Engineer: The target comes from AP-1 complex subunit gamma-1 isoform X1 of Zeugodacus cucurbitae: MDRNPQGPILTVLNKNDLLVQLVPVRRNDHLQIFMTTTNNSPTTLEEYICQAAVPRAFSLQMLSPSAMVLPPGGVITQELRVVSTSNAILRMRLRILYTVDGQLVVEQTEVTGFPDAALE

The starting design is an antibody Fv: VH: EVQLVESGGGLVQPKGSLKLSCATSGFTFSDYTMHWVRQAPGKDLEWVARIASKLLNYATYYAASVKDRITISRDDSQSMLYLEMNSLRSEDTAMYYCVRILSIENPHALGFWGQGTTLTVSS VL: EIQMTQTTSSLSASLGDRVTISCRASQDVYDVVNWYQQQPDGAVKLLIYYASTLNSGVPSRFSGSGSGTDYSLTITNLEQEDIATYFCQQVLGVEWTFGGGTKLEIK

Backbone model:
């Protein structure tokens, strides 16, 4: 608890006026990640889903998002928790899905630059 | 337990009309997008239509092959899904399945299927 | 509309075999592909969604893989109950189109 627990804000998607950011926070026994998704478009996004994958050396828990409908200017928050079983560097693959007028949009990205995942 | 029970199938003459029903139970019906999928004898599964949940303003979407002849509707107070079919053709002969999405969190998968009801359009 | 093609319409295999059923999309579908099992009596159940996620209650001998336009369903240790027709489906477009199906038979 005596180290700065918050890492840098990671921008993982900024496309189609959709902004997805991660804020990692070190805890004693895991990395806590606060994800925010901001809709800067004039359209409502529906059926919002974030899927995440981590390497085998890590364990991932995804908590429920704050909502699944994202009106213009709205923000969805979602918490992830990552536990390392080794000293490997954390890499995360994200898939963002949402629907606009019945059409599914899929965005995929790989995230790096997490703070040192070697938890104390 | 999720239950989906279709009814209203039968034999219909060409250019006739029929309304299929699906009685649902075991979940909060108004929270879920519902679908109809059909299968002609010995043929592929064919997606027909969907009607979104109350939260999504009951938006409807149809396969091009049935547009303007078929209306999907729902009655949330009775937990019923409907498919009204007009101007029936021989190619509409099929088993019709009532289908619910897997979950609110996974709405892009067809997780629960009824046993189906058969519509036969006489030649 | 996005077309899904299963070029193998029928497949014969022995109990205990490993079988792979292929599905090709007419365009990139970004892994939003589902797999369904239809029993001979017509009952349908979801096996795999989003290309590789196993649905609850489905045996672990089923797995899905693929990306882009090419997707497959693999069944290991084939059992008698696996005699069925298997359909892939894309859900990227407004119309949720199915492949033509692959009927699995025991020889």
């Amino acid at each position: 608890m005596d180290r700065n627990p918050q890492g840098p804000i990671l921008t993982v998607l900024n496309k189609n006026d959709l902004l997805v950011q991660l804020v990692p926070v070190r805890r004693n026994d895991h990395l806590q990640i606060f994800m925010t998704t901001t809709n800067n478009s004039p359209t409502t996004l529906e059926e919002y889903i974030c899927q995440a994958a981590v390497p085998r050396a890590f364990s991932l828990q995804m908590l429920s998002p704050s909502a699944m409908v994202l009106p213009p200017g709205g923000v969805i928050t979602q918490e992830l928790r990552v536990v390392s079983t080794s000293n490997a560097i954390l890499r995360m693959r994200l898939r963002i899905l949402y629907t606009v007028d019945g059409q599914l949009v899929v965005e995929q990205t790989e995230v790096t630059g997490f703070p040192d995942a070697a938890l104390e | 337990e999720v239950q989906l029970v279709e009814s209203g199938g039968g034999l219909v003459q060409p250019k006739g009309s029929l309304k299929l029903s699906c009685a649902t139970s075991g979940f909060t019906f108004s929270d879920y997008t519902m679908h109809w999928v059909r299968q002609a004898p010995g043929k592929d599964l064919e997606w027909v239509a969907r009607i979104a949940s109350k939260l999504l303003n009951y938006a409807t979407y149809y396969a091009a092959s049935v547009k303007d002849r078929i209306t999907i509707s729902r009655d949330d107070s009775q937990s019923m899904l409907y498919l009204e079919m007009n101007s029936l053709r021989s190619e509409d002969t099929a088993m019709y399945y009532c289908v619910r999405i897997l979950s609110i969190e996974n709405p892009h998968a067809l997780g629960f299927w009824g046993q189906g009801t058969t519509l036969t359009v006489s030649s | 509309e996005i077309q899904m093609t299963q070029t193998t319409s029928s497949l014969s295999a022995s109990l205990g075999d490993r079988v792979t059923i292929s599905c090709r999309a007419s365009q990139d579908v970004y892994d939003v592909v589902n797999w369904y099992q239809q029993q001979p009596d017509g009952a349908v159940k979801l096996l795999i969604y989003y290309a590789s996620t196993l649905n609850s209650g489905v045996p672990s001998r089923f797995s899905g893989s693929g990306s882009g336009t090419d997707y497959s369903l693999t069944i290991t240790n084939l059992e008698q109950e696996d005699i069925a027709t298997y359909f892939c489906q894309q859900v990227l477009g407004v119309e949720w189109t199915f492949g033509g199906g692959t009927k699995l038979e025991i020889k």

How does it sit?

Analyst: Every structure and binding outcome here is computed rather than measured. Numbering runs sequentially along each chain, without an antibody scheme.

The heavy chain mainly meets target loops. Heavy-chain Leu55 rests on the target's Val69, Leu56 on Glu46 and Glu47, and Pro107 on Glu47 and Ile49. Heavy-chain His108 hydrogen-bonds to Glu47 and touches Leu104, while Arg50 and Tyr61 hydrogen-bond to the Gly102 backbone.

The light chain mostly covers strands. Its Tyr30 lies against the target's Val106, Tyr50 against Gln51, Val32 and Leu92 against Leu104, and Val94 against Gly102 and Gln103. Light-chain Asp31 forms a salt bridge with Arg95.

Engineer: Does heavy-chain I104F, in CDR-H3, improve binding over the starting design?

Analyst: No, predicted binding is on a par. Isoleucine only grazes the target's Met68, whereas phenylalanine settles against it. The added contact brings no clear benefit, so the starting design stays.

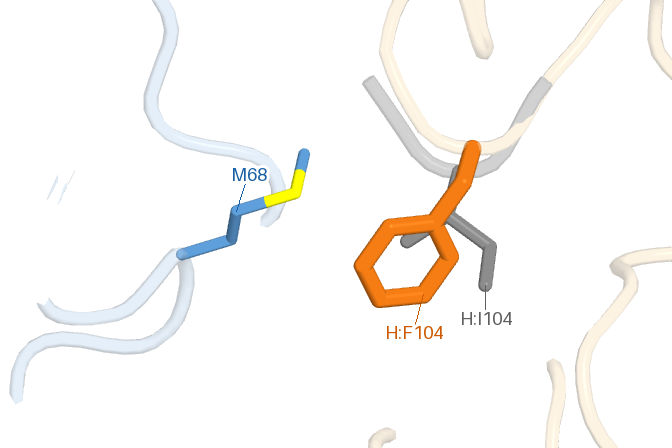
Heavy-chain I104F beside the target's Met68, with the old side chain gray, the new one orange and target residues blue. Dashes in these pictures mark polar contacts in a single prediction; the text counts only contacts that most of the models share.

Engineer: Is light-chain V94D, in CDR-L3, a stronger binder or a weaker one?

Analyst: A far weaker one, by prediction. Valine lies against the target's Gly102 and Gln103, but the aspartate variant has no reliable pose. Partly burying a charge near the target's acidic Asp101 may be costly. Valine stays.

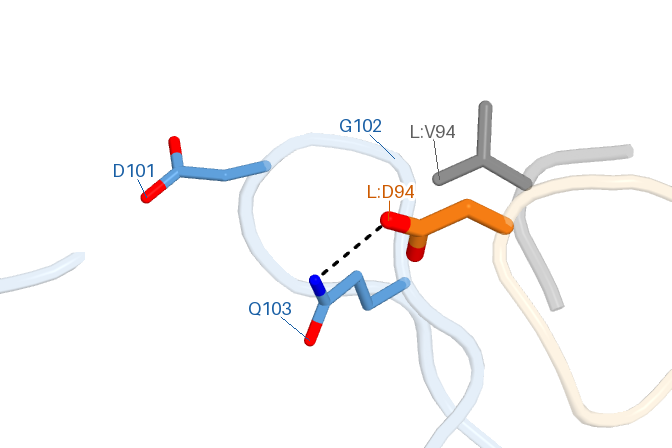
Light-chain V94D with the target's Asp101, Gly102 and Gln103.

Engineer: What does heavy-chain H108Y, in CDR-H3, do to target engagement?

Analyst: Probably nothing, as modelled. Histidine hydrogen-bonds to the target's Glu47 and touches Leu104. Tyrosine keeps both neighbors, bonds to the Glu47 backbone and to Thr99, and reaches Ile49 and Leu97. Either ring seems to suit this partly polar patch, and the wider reach adds no advantage. Histidine stays.

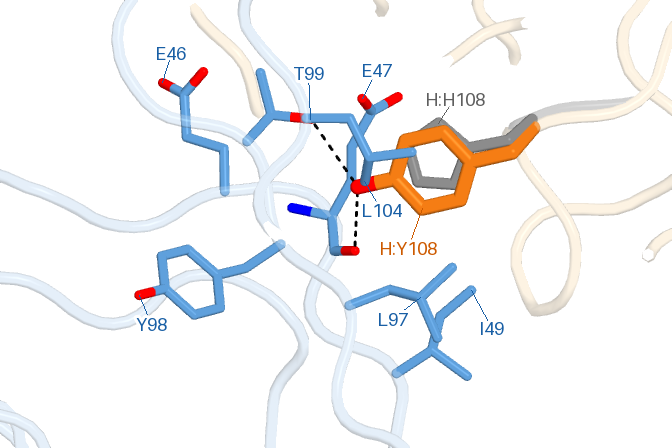
Heavy-chain H108Y among target residues including Glu47, Ile49, Leu97, Thr99 and Leu104.

Engineer: Does light-chain Y30L, in CDR-L1, gain or lose affinity?

Analyst: It gains predicted affinity. Both side chains rest on the target's Val106, but with leucine the backbone at this position also hydrogen-bonds to Arg95. The smaller side chain may let the loop settle better while keeping its hydrophobic contact. This becomes the best design so far.

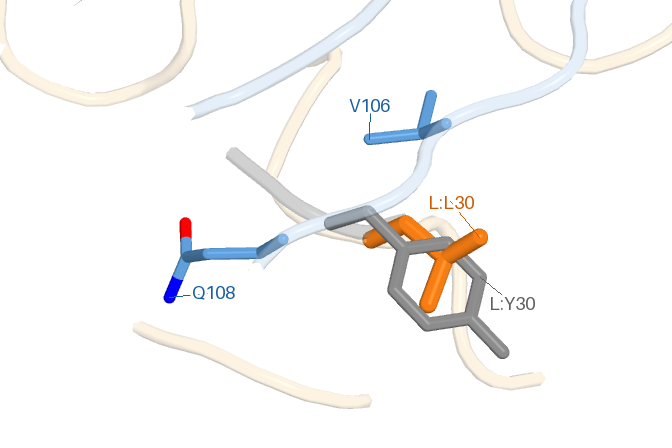
Light-chain Y30L with the target's Val106 and Gln108.

Engineer: Against that design, does heavy-chain R50Y, in CDR-H2, improve binding?

Analyst: No, predicted binding declines sharply. Arginine hydrogen-bonds to the backbone of the target's Gly102, and with tyrosine the complex cannot be placed with confidence. A rigid, neutral ring probably cannot replace arginine's long, flexible hydrogen-bond donor. Arginine stays.

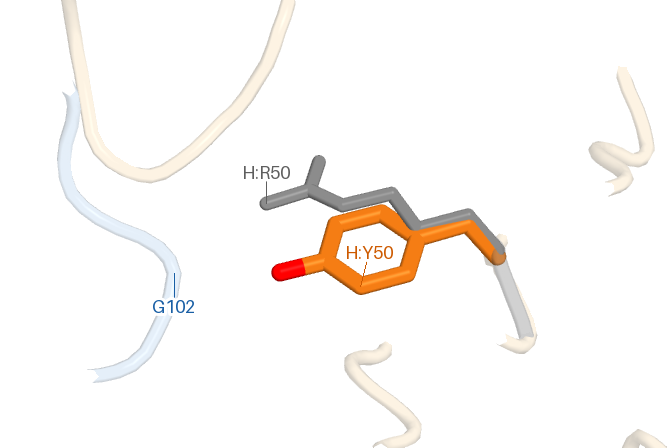
Heavy-chain R50Y, laid onto the earlier design's pose, beside the target's Gly102.

Engineer: Which describes heavy-chain H108V, stronger or weaker?

Analyst: Much weaker, the prediction says. In the best design so far, histidine lies against the target's Glu47 and Leu104, while the valine variant finds no dependable pose. Since tyrosine is tolerated here, valine may simply be too short to span the gap between them. The edit is dropped.

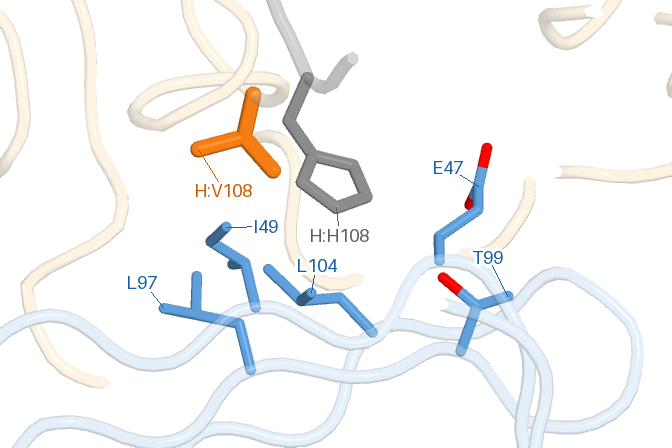
Heavy-chain H108V with the target's Glu47, Ile49, Leu97, Thr99 and Leu104.

Engineer: What consequence do you expect from light-chain V94Y?

Analyst: Weaker predicted engagement. Valine now rests on the target's Gln103, and tyrosine moves to Gly102. Elsewhere, heavy-chain Tyr61 loses its hydrogen bond to Gly102, light-chain Leu92 loses its backbone pairing with Leu104, and heavy-chain Leu55 leaves Val69. The bulky ring seems to disturb the surrounding fit, so valine stays.

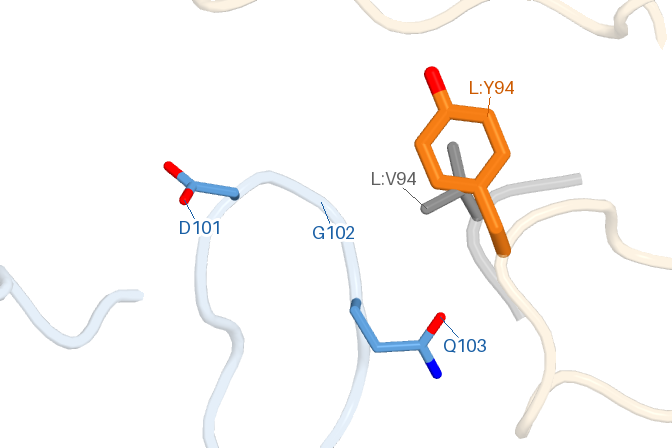
Light-chain V94Y with the target's Asp101, Gly102 and Gln103.

Engineer: Is affinity gained or lost with heavy-chain T33K, in CDR-H1?

Analyst: Gained, according to the prediction. Threonine hardly reaches the target's Glu47, whereas the longer, positively charged lysine forms a salt bridge with it. Heavy-chain Leu56 also picks up contact with Val69. The charge pairing is the likeliest explanation, and the best design so far now carries both Y30L and T33K.

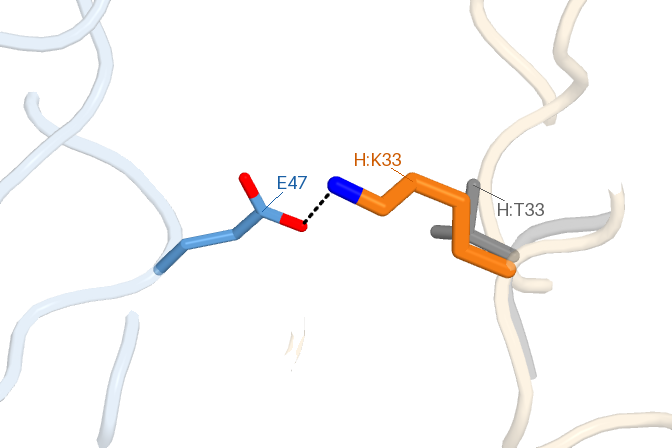
Heavy-chain T33K beside the target's Glu47.

Engineer: Does heavy-chain L56V, in CDR-H2, improve on that?

Analyst: No, computed binding is about level. Leucine lies across the target's Glu46, Glu47 and Val69, and the shorter valine keeps only Glu46. This suggests that the other contacts contribute little from this position. Leucine stays.

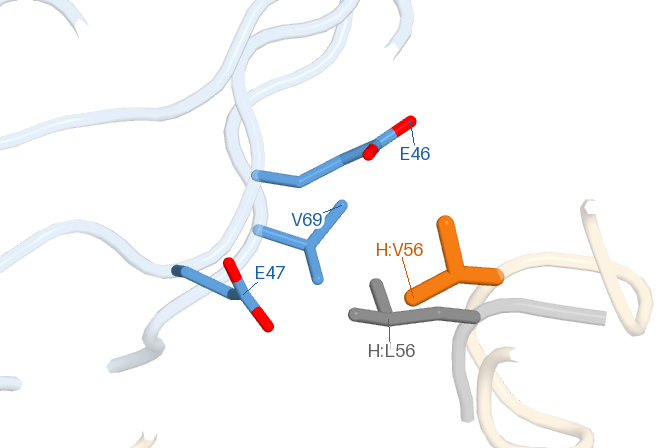
Heavy-chain L56V with the target's Glu46, Glu47 and Val69.

Engineer: Would you call light-chain V94S a stronger binder or a weaker one?

Analyst: A far weaker one, as modelled. Valine sits against the target's Gln103, which serine only brushes. Serine is small and polar, so the loss may reflect missing nonpolar bulk, either against the target or in supporting the binder's loop. The edit is dropped.

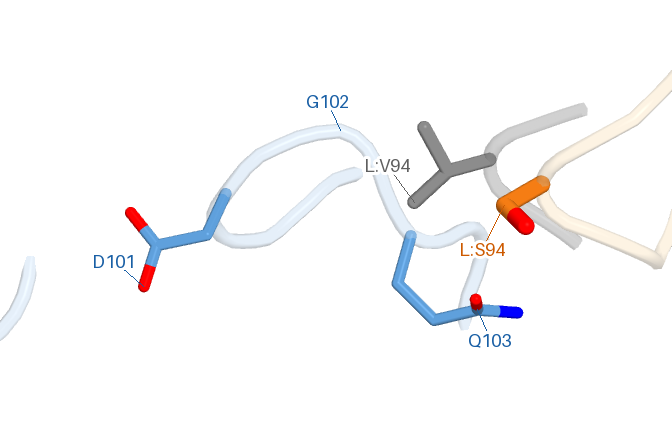
Light-chain V94S with the target's Asp101, Gly102 and Gln103.

Engineer: How does light-chain Y50F, in CDR-L2, affect engagement?

Analyst: The prediction shows essentially no change. Phenylalanine keeps tyrosine's contact with the target's Gln51 and adds Leu97, so the hydroxyl appears dispensable. Meanwhile, heavy-chain His108 slips off Glu47 and light-chain Leu30 loses its backbone bond to Arg95. Gains and losses may cancel, and tyrosine stays.

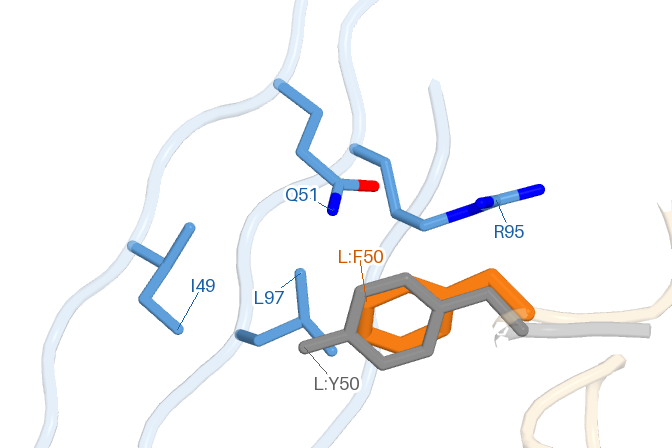
Light-chain Y50F with the target's Ile49, Gln51, Arg95 and Leu97.

Engineer: Does light-chain V94I gain or lose affinity?

Analyst: Neither; predicted affinity is conserved. Where valine rests on the target's Gln103, isoleucine only skims Asp101, Gly102 and Gln103, and heavy-chain Leu56 leaves Val69. Serine's contact is faint too, so contacts alone do not explain their different outcomes. A compact, branched, nonpolar side chain seems to be what matters. Valine stays.

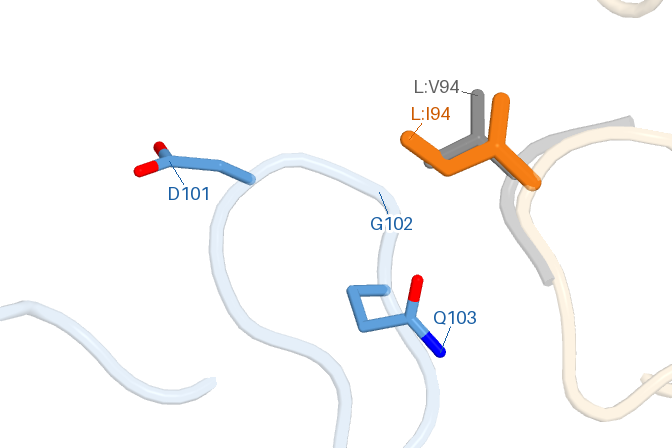
Light-chain V94I with the target's Asp101, Gly102 and Gln103.

Engineer: Is binding improved by heavy-chain L56R?

Analyst: No, it is predicted to decline. Arginine keeps leucine's contacts with the target's Glu46 and Val69 but loses Glu47, and forms no salt bridge with either glutamate. Heavy-chain Leu55 also comes off Val69, and light-chain Leu92 stops nestling against Leu104. Valine gives up Glu47 harmlessly, so the likelier cost is a bulky, unpaired charge unsettling the fit. The edit is dropped.

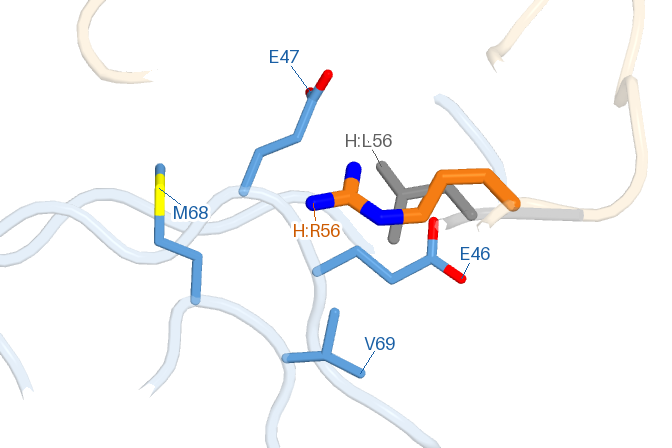
Heavy-chain L56R with the target's Glu46, Glu47, Met68 and Val69.

Engineer: Is heavy-chain L56M stronger or weaker than the best design so far?

Analyst: Neither; it is expected to bind equivalently. Methionine covers the target's Glu46, Glu47 and Val69 just as leucine does. With the valine result, this suggests that the position accepts nonpolar side chains of varied shape. Leucine stays.

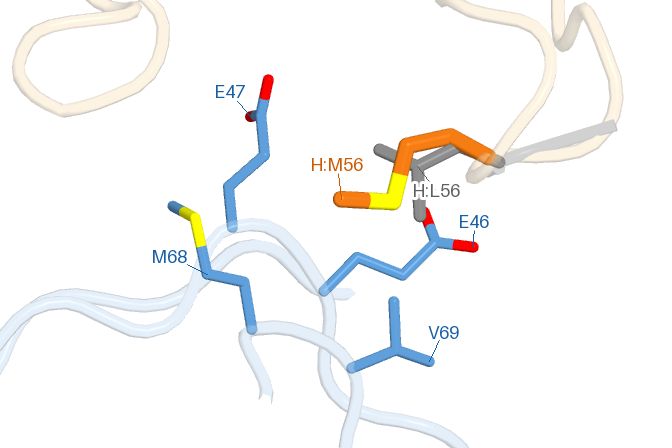
Heavy-chain L56M with the target's Glu46, Glu47, Met68 and Val69.

Engineer: What do you predict for heavy-chain A52Q, in CDR-H2?

Analyst: Probably stronger engagement, as computed. Alanine has no consistent contact with the target, while glutamine reaches Glu47 and hydrogen-bonds to it. Heavy-chain Lys33 keeps its salt bridge, so the amide appears to add to that pairing, outweighing heavy-chain Leu56's lost contact with Val69. The edit is kept.

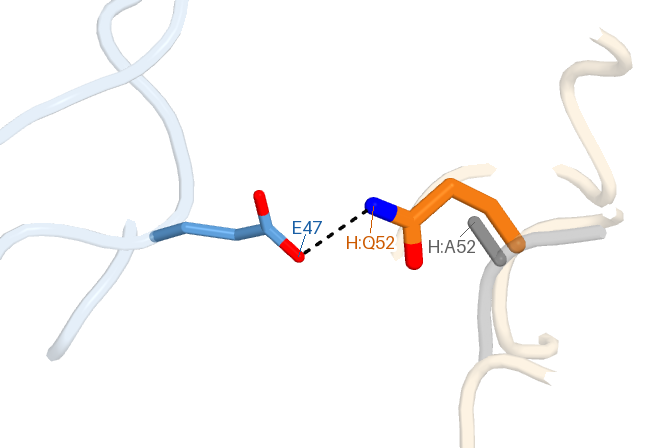
Heavy-chain A52Q beside the target's Glu47.

Engineer: Which design is best overall?

Analyst: The one combining light-chain Y30L with heavy-chain T33K and A52Q. Its predicted binding is far better than the starting design's, and its interface is modelled with confidence, although light-chain Asp31's initial salt bridge no longer appears.

The final sequence is: VH: EVQLVESGGGLVQPKGSLKLSCATSGFTFSDYKMHWVRQAPGKDLEWVARIQSKLLNYATYYAASVKDRITISRDDSQSMLYLEMNSLRSEDTAMYYCVRILSIENPHALGFWGQGTTLTVSS VL: EIQMTQTTSSLSASLGDRVTISCRASQDVLDVVNWYQQQPDGAVKLLIYYASTLNSGVPSRFSGSGSGTDYSLTITNLEQEDIATYFCQQVLGVEWTFGGGTKLEIK

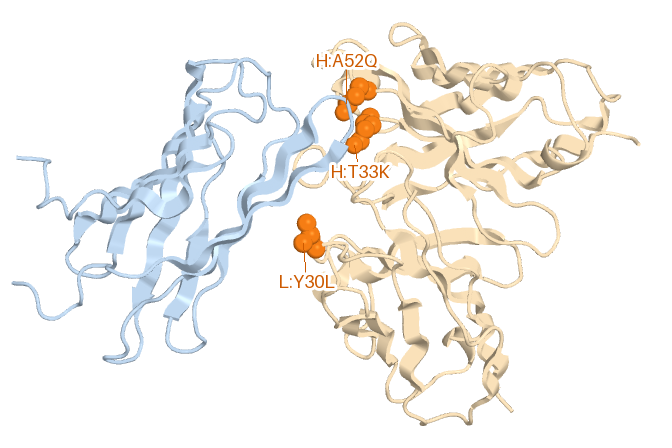
The whole final complex, with the target pale blue, the binder pale orange and side chains that differ from the start as orange spheres.

Engineer: What does this target want from a binder?

Analyst: The predictions favor giving the target's Glu47 polar partners long enough to reach it, here lysine at heavy-chain 33 and glutamine at heavy-chain 52. At the target's Asp101 to Leu104 stretch, they favor arginine at heavy-chain 50 bonding to the Gly102 backbone, valine or isoleucine at light-chain 94, and a histidine or tyrosine ring at heavy-chain 108. Heavy-chain Tyr61 and light-chain Leu92 also hold this stretch, though no variant tests them.

Beside the target's Val106, leucine is preferred to tyrosine at light-chain 30. Heavy-chain 56 accepts leucine, valine or methionine, and light-chain 50 accepts tyrosine or phenylalanine.

The predictions argue against aspartate, serine or tyrosine at light-chain 94, tyrosine at heavy-chain 50, valine at heavy-chain 108 and arginine at heavy-chain 56. Extra packing on the target's Met68 or Leu97 brings no clear predicted gain, whereas each retained edit comes with a new hydrogen bond or salt bridge.